The target was a JAB domain-containing protein from Chloroflexota: MAKRPTALKIPRSILNQAYRQARRSFPNECCGWLSGSRDSDEVSRIRECVNAQSSGNHPTKPSRTAEIAYVFTSTDLIDLYHSLDTKMPARIIFHSHPNGRAYLSPTDRQVATSPWGDGPVYPVQQLVIGIDGDQIVEAALFSWSDEDLDFIEVDRYDGAHI

The starting nanobody, numbered sequentially rather than by an antibody scheme, was: QVQLVESVGGLVQPGDSLRLSCAASGPHFSVYTIAWFRQVPGKEREFVSHIRRDGRINYADSVEGRFTISRDSAKRTVYLQMNTLAPEDTAAYYCAAALIPNKGLLTGEGFDSWGQGTLVTVSS

Predicted starting complex, target first:
């Protein structure tokens, strides 16, 4: 019997920090990760990362404009990988959508899913923050489901006037 | 940037075995996916195998069951054990390192570093 994934808990203060990063990056997508003790169901720290897509330093597609997606710098990605070997690993990767909608796009799903059919690329949940010119509209948390062989929404959050 | 050096290849007979090594220097070896590719002059580079940071492994269909990839983190080395070699395995073999485990790992796109290559010849 496949287990349904459950949402990690995101303290409001941590969520608001990610919201503020999204605001600072708007209209570009922001990205980063939330970390927490491996033994907890709650994250407690945020790493705000540089989105290489917005800086023109995309490792494989430096001029991509057709579908917005985040790209970690090599430095941020190396740090993410190293965190997975610590007591406080990355547990959630987050990014923002400047169209106000909190969903995993086809591109988001593709980059988060192993192309070999053996599950997610990273052992983390995915938080998407919908932001527009006026406010944080909404956010949603997605986790890999072995039953569905895909990411499913496991939690959703109110926006904020940020 | 990680730097990679392949072991010396060789000339072998059909049915023989050969082990290649890919020694890494530079920072952060443990975070990379290490892959083997091979190329016959005038042909496209072909994926052979890789081992990801978390230990997940893939093989090309043409080598599965005959080749084995492994990693020795203490020696900062990835090995390719090649058994039951056939003339079709003759190629220059390259190791490569990548941070992003995406579709490019099958085509050679998105690799951060490449070795210089080593020739393996299986007599026909």
């Amino acid at each position: 019997m496949a287990k349904r994934p459950t949402a990690l808990k995101i303290p409001r203060s941590i969520l608001n920090q990610a919201y503020r990063q999204a605001r600072r990056s708007f209209p570009n997508e922001c990205c980063g990760w939330l970390s927490g003790s491996r033994d907890s169901d709650e994250v407690s720290r945020i790493r705000e990362c540089v989105n290489a897509q917005s800086s023109g330093n995309h490792p494989t597609k430096p001029s991509r404009t057709a579908e917005i997606a985040y790209v970690f710098t090599s430095t941020d990605l190396i740090d993410l990988y190293h965190s997975l070997d610590t007591k406080m690993p990355a547990r959630i990767i987050f990014h923002s959508h400047p169209n106000g909608r909190a969903y995993l796009s086809p591109t988001d799903r593709q980059v988060a899913t192993s192309p070999w059919g053996d599950g997610p690329v990273y052992p983390v949940q995915q938080l998407v923050i919908g932001i527009d010119g006026d406010q944080i509209v909404e956010a949603a948390l997605f986790s890999w489901s072995d039953e569905d062989l895909d990411f499913i929404e496991v939690d959703r959050y109110d926006g904020a006037h940020i | 940037q990680v730097q990679l050096v392949e072991s010396v290849g060789g000339l072998v007979q059909p049915g023989d075995s050969l082990r290649l090594s890919c020694a890494a220097s530079g920072p952060h070896f443990s975070v990379y996916t290490i892959a083997w590719f091979r190329q016959v002059p005038g042909k496209e580079r072909e994926f052979v195998s890789h081992i990801r940071r978390d230990g997940r492994i893939n093989y090309a269909d043409s080598v599965e069951g005959r080749f084995t990839i492994s990693r020795d983190s203490a020696k900062r080395t990835v090995y390719l054990q090649m058994n039951t070699l056939a003339p079709e395995d003759t190629a220059a073999y390259y190791c490569a390192a990548a941070l992003i485990p995406n579709k490019g790992l099958l085509t050679g796109e998105g690799f951060d570093s490449w070795g210089q290559g080593t020739l393996v010849t299986v007599s026909s």

All structures and binding effects described here were computed, not observed in experiments.

## Candidate 1: Ser30Trp

Ser30Trp, in CDR1, led to a loss of predicted affinity. The serine had only grazed the target's His82, and tryptophan found no stable partner. The binder's neighbouring Val31 also lost contact with that histidine, so the added bulk may have disturbed the loop. The starting design remained the current lead.

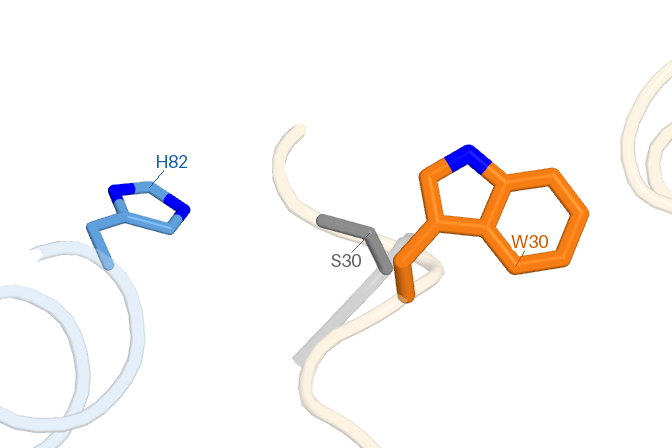
Ser30Trp is shown beside target His82, with the old side chain gray, the new one orange and the target residue blue. Only one of the repeated predictions is pictured each time, with dashes for its possible hydrogen bonds; the text goes by what most predictions agree on, which may be fewer bonds.

## Candidate 2: Leu99Tyr

Benchmarked against the current lead, Leu99Tyr ranked far lower for predicted binding. This CDR3 leucine had rested against the target's Ser74 and Ile78, its backbone hydrogen-bonded to target Tyr81. The variant could not be placed reliably, perhaps because a long, rigid ring did not fit against that helix.

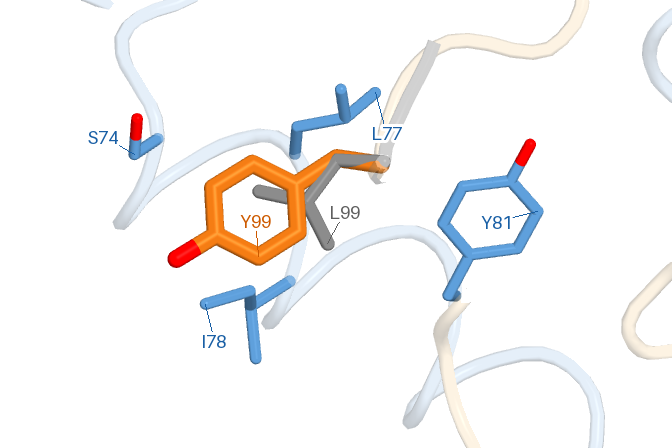
Leu99Tyr is shown with target Ser74, Leu77, Ile78 and Tyr81.

## Candidate 3: Arg53Trp and Lys103Gly

With Arg53Trp and Lys103Gly, the modelled interaction was much weaker than the current lead's. In CDR2, tryptophan kept arginine's contacts with target Tyr81 and Leu84, but lost the salt bridge to Asp85 and the hydrogen bond to Tyr81's backbone. In CDR3, glycine gave up lysine's contacts with target Gln110 and Pro115. The binder also shifted, costing its Arg52 and Arg56 some contacts, and neither mutation could be blamed alone.

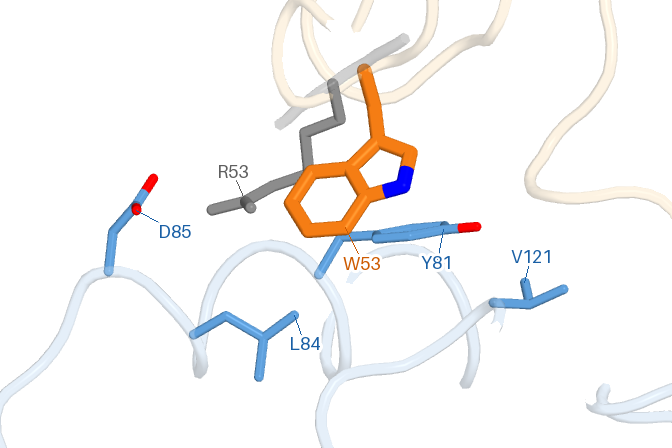
Arg53Trp is shown with target Tyr81, Leu84, Asp85 and Val121.

## Candidate 4: Lys103Arg and Thr107Ser

Incorporating Lys103Arg and Thr107Ser into CDR3 left predicted affinity about the same. Arginine preserved the positive charge and still touched target Gln110, though no longer Pro115. Neither threonine nor serine at binder position 107 engaged the target steadily. The pair was not carried forward.

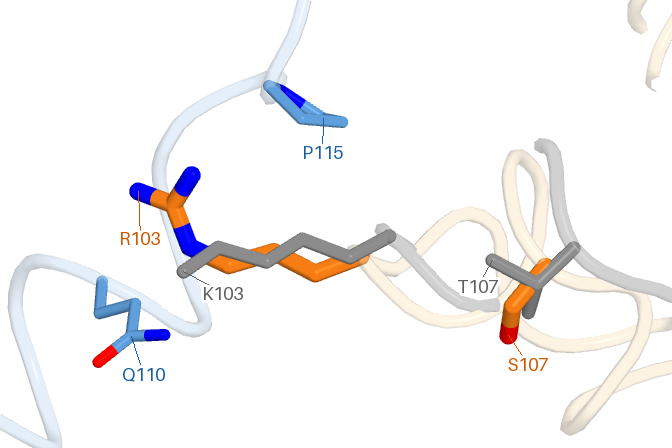
Lys103Arg and Thr107Ser are shown with target Gln110 and Pro115.

## Candidate 5: Arg52Leu and Arg53Leu

Arg52Leu with Arg53Leu gave a large loss of predicted affinity. The binder's Arg52 had hydrogen-bonded to target Ser114, leaned on Trp116 and paired with Asp118, while its Arg53 had paired with target Asp85. No dependable binding geometry emerged, plausibly because leucine could satisfy neither acidic side chain.

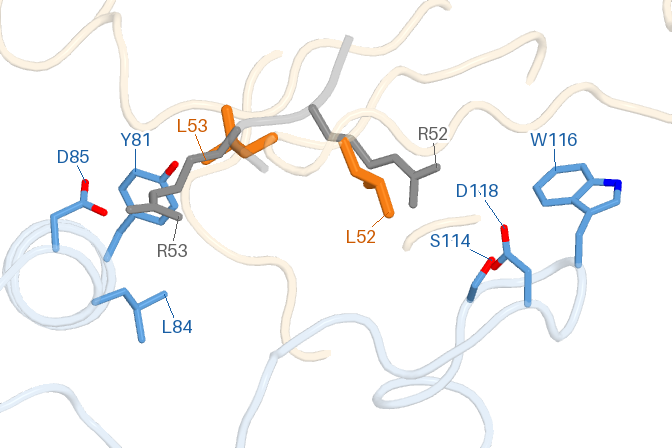
Arg52Leu and Arg53Leu are shown with target Tyr81, Leu84, Asp85, Ser114, Trp116 and Asp118.

## Candidate 6: Arg53Tyr

Compared with the current lead, Arg53Tyr ranked lower for computed binding. The ring still lay against target Tyr81 and Leu84, and the binder's Leu99 gained packing against that tyrosine. However, the salt bridge to target Asp85 and the hydrogen bond to Tyr81's backbone disappeared, suggesting that packing alone could not replace arginine.

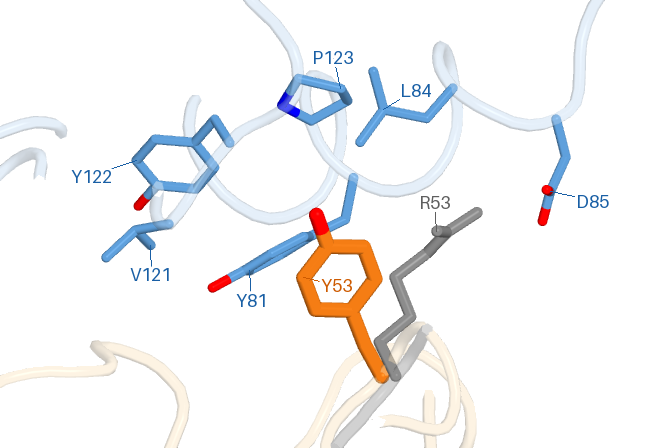
Arg53Tyr is shown with target residues including Tyr81, Leu84 and Asp85.

## Candidate 7: Val31Ile

The Val31Ile variant's predicted interaction lost strength against the current lead. This CDR1 valine had touched target Tyr81 and His82, whereas isoleucine touched Ile78 and Tyr81. Elsewhere, the binder's Arg52 came away from target Trp116, and its Lys103 from target Pro115. Even one extra carbon seemed to alter how the binder sat.

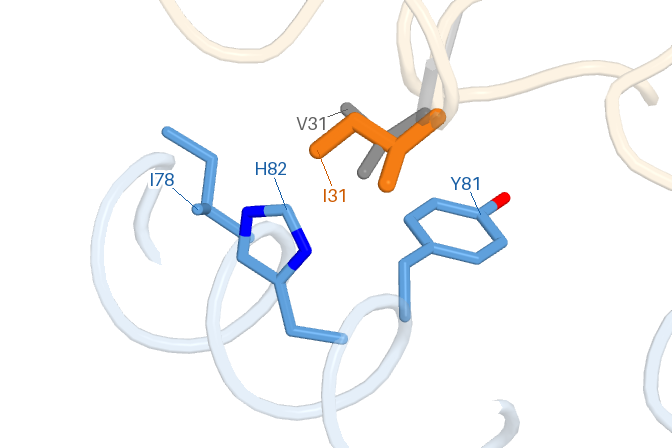
Val31Ile is shown with target Ile78, Tyr81 and His82.

## Candidate 8: Arg52His and Arg56Asn

Introducing Arg52His and Arg56Asn sharply reduced expected affinity. Both CDR2 arginines had formed salt bridges with target Asp118, and Arg56 had also donated hydrogen bonds to the target backbone at Asp118 and Pro120. The variant had no trustworthy placement; the shorter, largely neutral replacements probably lacked the necessary reach and charge.

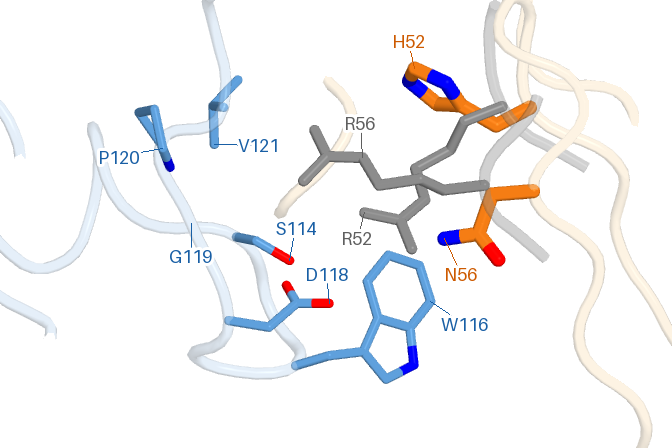
Arg52His and Arg56Asn are shown with target residues including Ser114, Trp116, Asp118 and Pro120.

## Candidate 9: Asn58His and Thr107Ser

Asn58His with Thr107Ser produced a gain in predicted affinity, and this became the current lead. Histidine, in CDR2, met target Trp116 as asparagine had, while binder position 107 still made no lasting contact. The binder's Arg56 gained a hydrogen bond to the backbone of target Val121, and its Lys103 left target Gln110. A ring may have suited the tryptophan better, but neither mutation was tested alone.

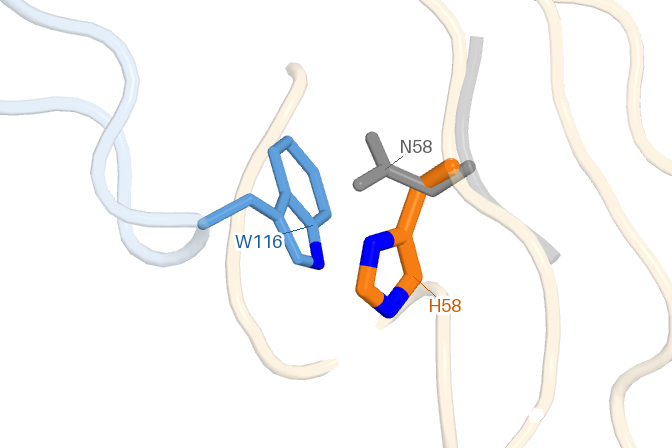
Asn58His is shown with target Trp116.

## Candidate 10: Gly104Trp

Set against the current lead, Gly104Trp ranked higher for predicted binding and was kept. Glycine had offered no steady contact at this CDR3 position, whereas tryptophan lay against target Arg64. An indole's broad, electron-rich face generally suits arginine, so this added contact was a likely source of the gain.

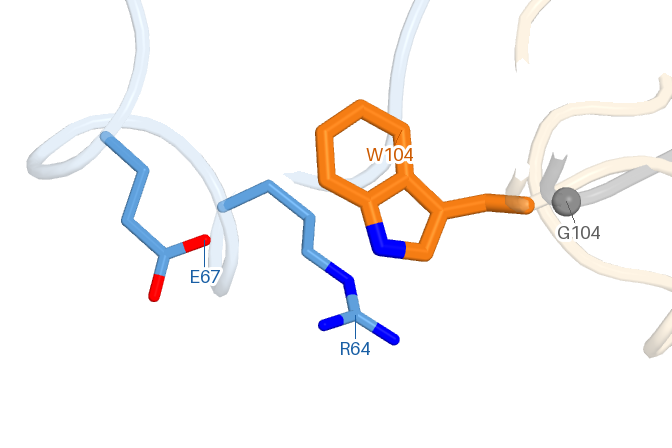
Gly104Trp is shown with target Arg64 and Glu67.

## Candidate 11: Val31Met

The modelled interaction of Val31Met was far weaker than the current lead's. Methionine retained valine's contacts with target Tyr81 and His82, and CDR3 even gained contacts. But the binder's His28 and Arg56 lost hydrogen bonds to target His82 and Val121 respectively, and its Arg53 left target Leu84. As with isoleucine, a larger residue appeared to unsettle other parts of the interface.

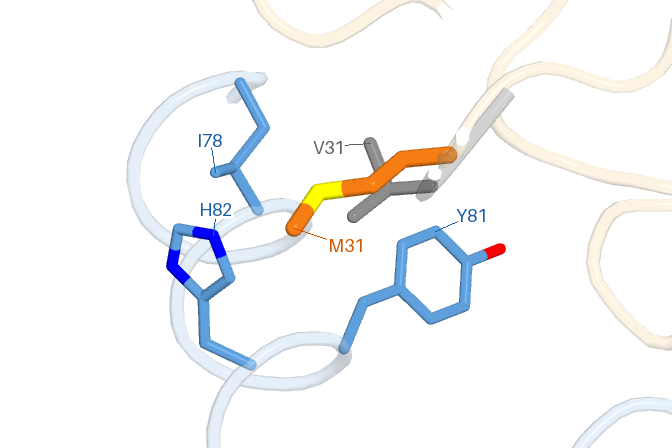
Val31Met is shown with target Ile78, Tyr81 and His82.

## Candidate 12: Arg53Lys

Incorporating Arg53Lys greatly reduced predicted affinity. Lysine kept the salt bridge to target Asp85 and the contact with Tyr81, losing only Leu84. That hardly explained so large a drop, but together with the tyrosine result it suggested that the site needed both arginine's charge and its broad, flat end.

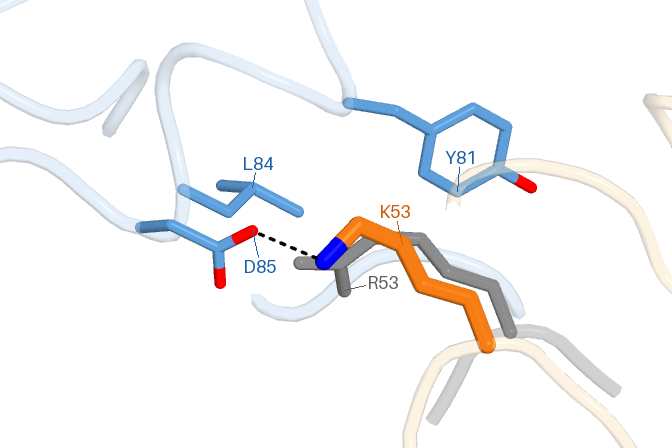
Arg53Lys is shown with target Tyr81, Leu84 and Asp85.

## Candidate 13: Arg56Lys and Trp104Gly

Arg56Lys with Trp104Gly brought a large loss of computed affinity. Lysine still paired with target Asp118 but dropped arginine's hydrogen bonds to the backbone of Asp118, Pro120 and Val121. Glycine undid the earlier gain of contact with target Arg64. The binder's Arg52 also lost its bond to target Ser114, and its Pro101 left target Trp116. Both mutations probably contributed.

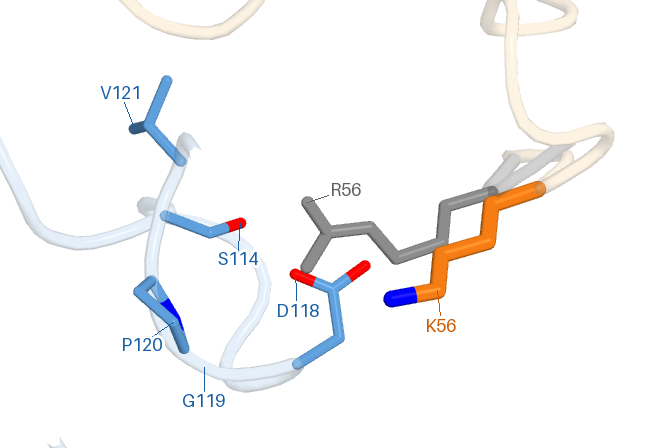
Arg56Lys is shown with target residues including Asp118, Pro120 and Val121.

## Candidate 14: Leu99Tyr and Glu109Gln

Benchmarked against the current lead, Leu99Tyr with Glu109Gln ranked far lower for predicted binding. Glutamine removed the charge behind a CDR3 salt bridge to target Arg64, while tyrosine replaced the leucine seated on target Ser74 and Ile78. No reliable complex emerged. Leu99Tyr alone had done the same earlier, so the effect of Glu109Gln remained unknown.

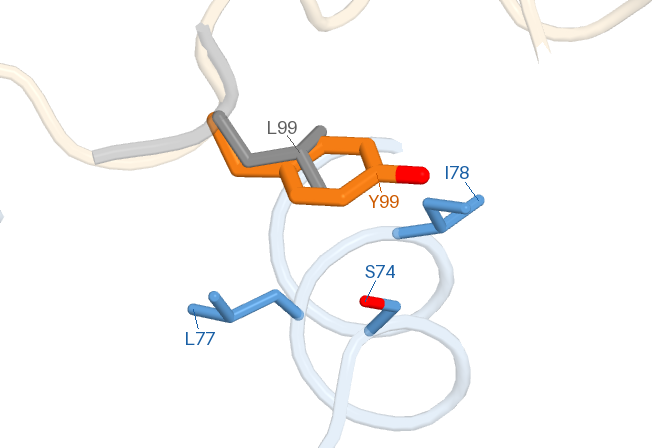
Leu99Tyr is shown with target Ser74, Leu77 and Ile78.

## Candidate 15: His58Tyr and Asp112Gln

With His58Tyr and Asp112Gln, the predicted interaction gained strength over the current lead, and both were carried forward. Tyrosine kept a ring against target Trp116. In CDR3, aspartate had merely brushed target Pro59, while glutamine, longer and able to donate a hydrogen bond, bonded to its backbone. Either mutation, or both, could have supplied the gain.

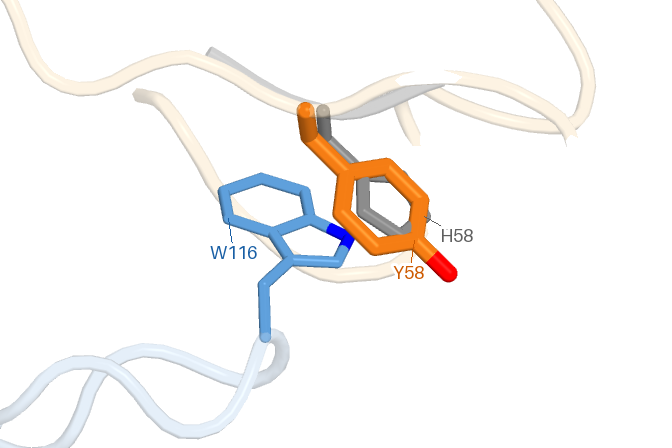
His58Tyr is shown with target Trp116.

## Candidate 16: His50Lys and Leu99Val

Adding His50Lys and Leu99Val cut expected affinity steeply. The CDR2 histidine had rested on target Trp116, and the leucine on target Ser74 and Ile78. The variant's placement was too uncertain to read new contacts. Losing the ring, shortening the leucine, or both may have been responsible.

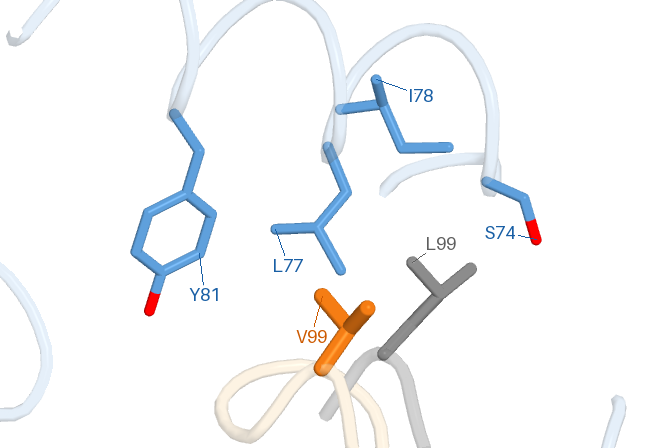
Leu99Val is shown with target Ser74, Leu77, Ile78 and Tyr81.

## Candidate 17: Arg56Gln

Arg56Gln led to a large loss of predicted affinity. Glutamine only skimmed target Asp118, without arginine's salt bridge or its hydrogen bonds to the backbone of Asp118, Pro120 and Val121. The binder's Pro101 also lost contact with target Trp116. This single mutation gave the clearest evidence that arginine anchored that target loop.

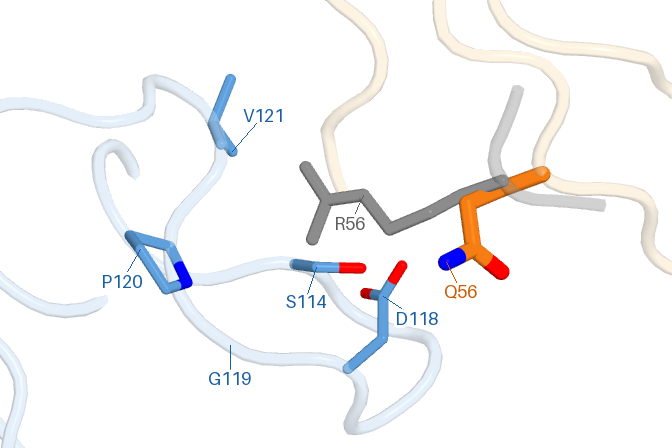
Arg56Gln is shown with target residues including Asp118, Pro120 and Val121.

## Candidate 18: Leu105Phe and Leu106Ala

Relative to the current lead, Leu105Phe with Leu106Ala ranked lower for modelled binding. Phenylalanine settled against target Trp116, which the binder's Leu105 had scarcely reached, but alanine surrendered Leu106's contact with the same ring. The new CDR3 contact apparently did not make up for the old one, although the mutations were not separated.

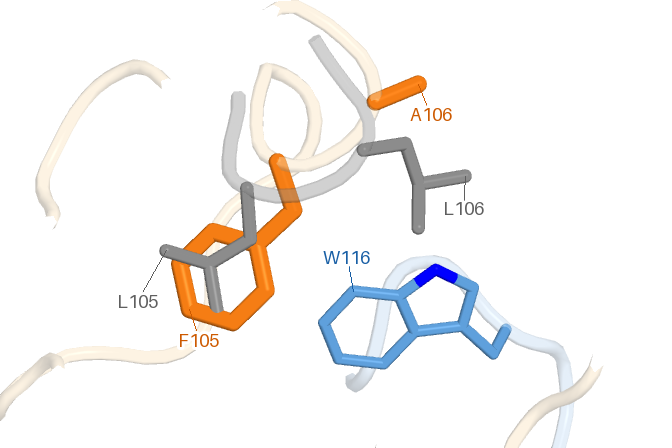
Leu105Phe and Leu106Ala are shown with target Trp116.

## The final design and what the target wants

Candidate 15 was the best overall, carrying Asn58Tyr, Gly104Trp, Thr107Ser and Asp112Gln relative to the start. It ranked far above the starting nanobody for predicted binding, with a confidently modelled interface.

Its sequence was: QVQLVESVGGLVQPGDSLRLSCAASGPHFSVYTIAWFRQVPGKEREFVSHIRRDGRIYYADSVEGRFTISRDSAKRTVYLQMNTLAPEDTAAYYCAAALIPNKWLLSGEGFQSWGQGTLVTVSS

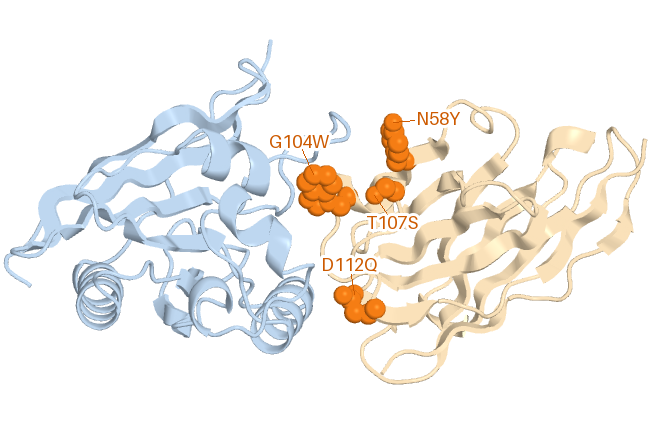
The whole final complex is shown with the target pale blue, the binder pale orange and the side chains that differ from the start as orange spheres.

The predictions favored arginine at binder positions 52, 53 and 56, pairing with target Asp85 and Asp118 while also supplying packing or hydrogen bonds. Against the target's helical surface, they favored a compact valine at binder position 31 and leucine at 99. Around target Trp116, the best design placed rings and nonpolar side chains: His50, Tyr58, Pro101 and Leu106. Tryptophan at binder position 104, facing target Arg64, was the only gain isolated by a single mutation, while tyrosine at 58 and a hydrogen-bonding glutamine at 112 were favored as a pair.

The predictions argued against enlarging binder positions 30 and 31, putting tyrosine at 99, or replacing those CDR2 arginines, even with lysine. Removing the ring at 50 or trimming 106 also looked risky, though each was only tried alongside another mutation.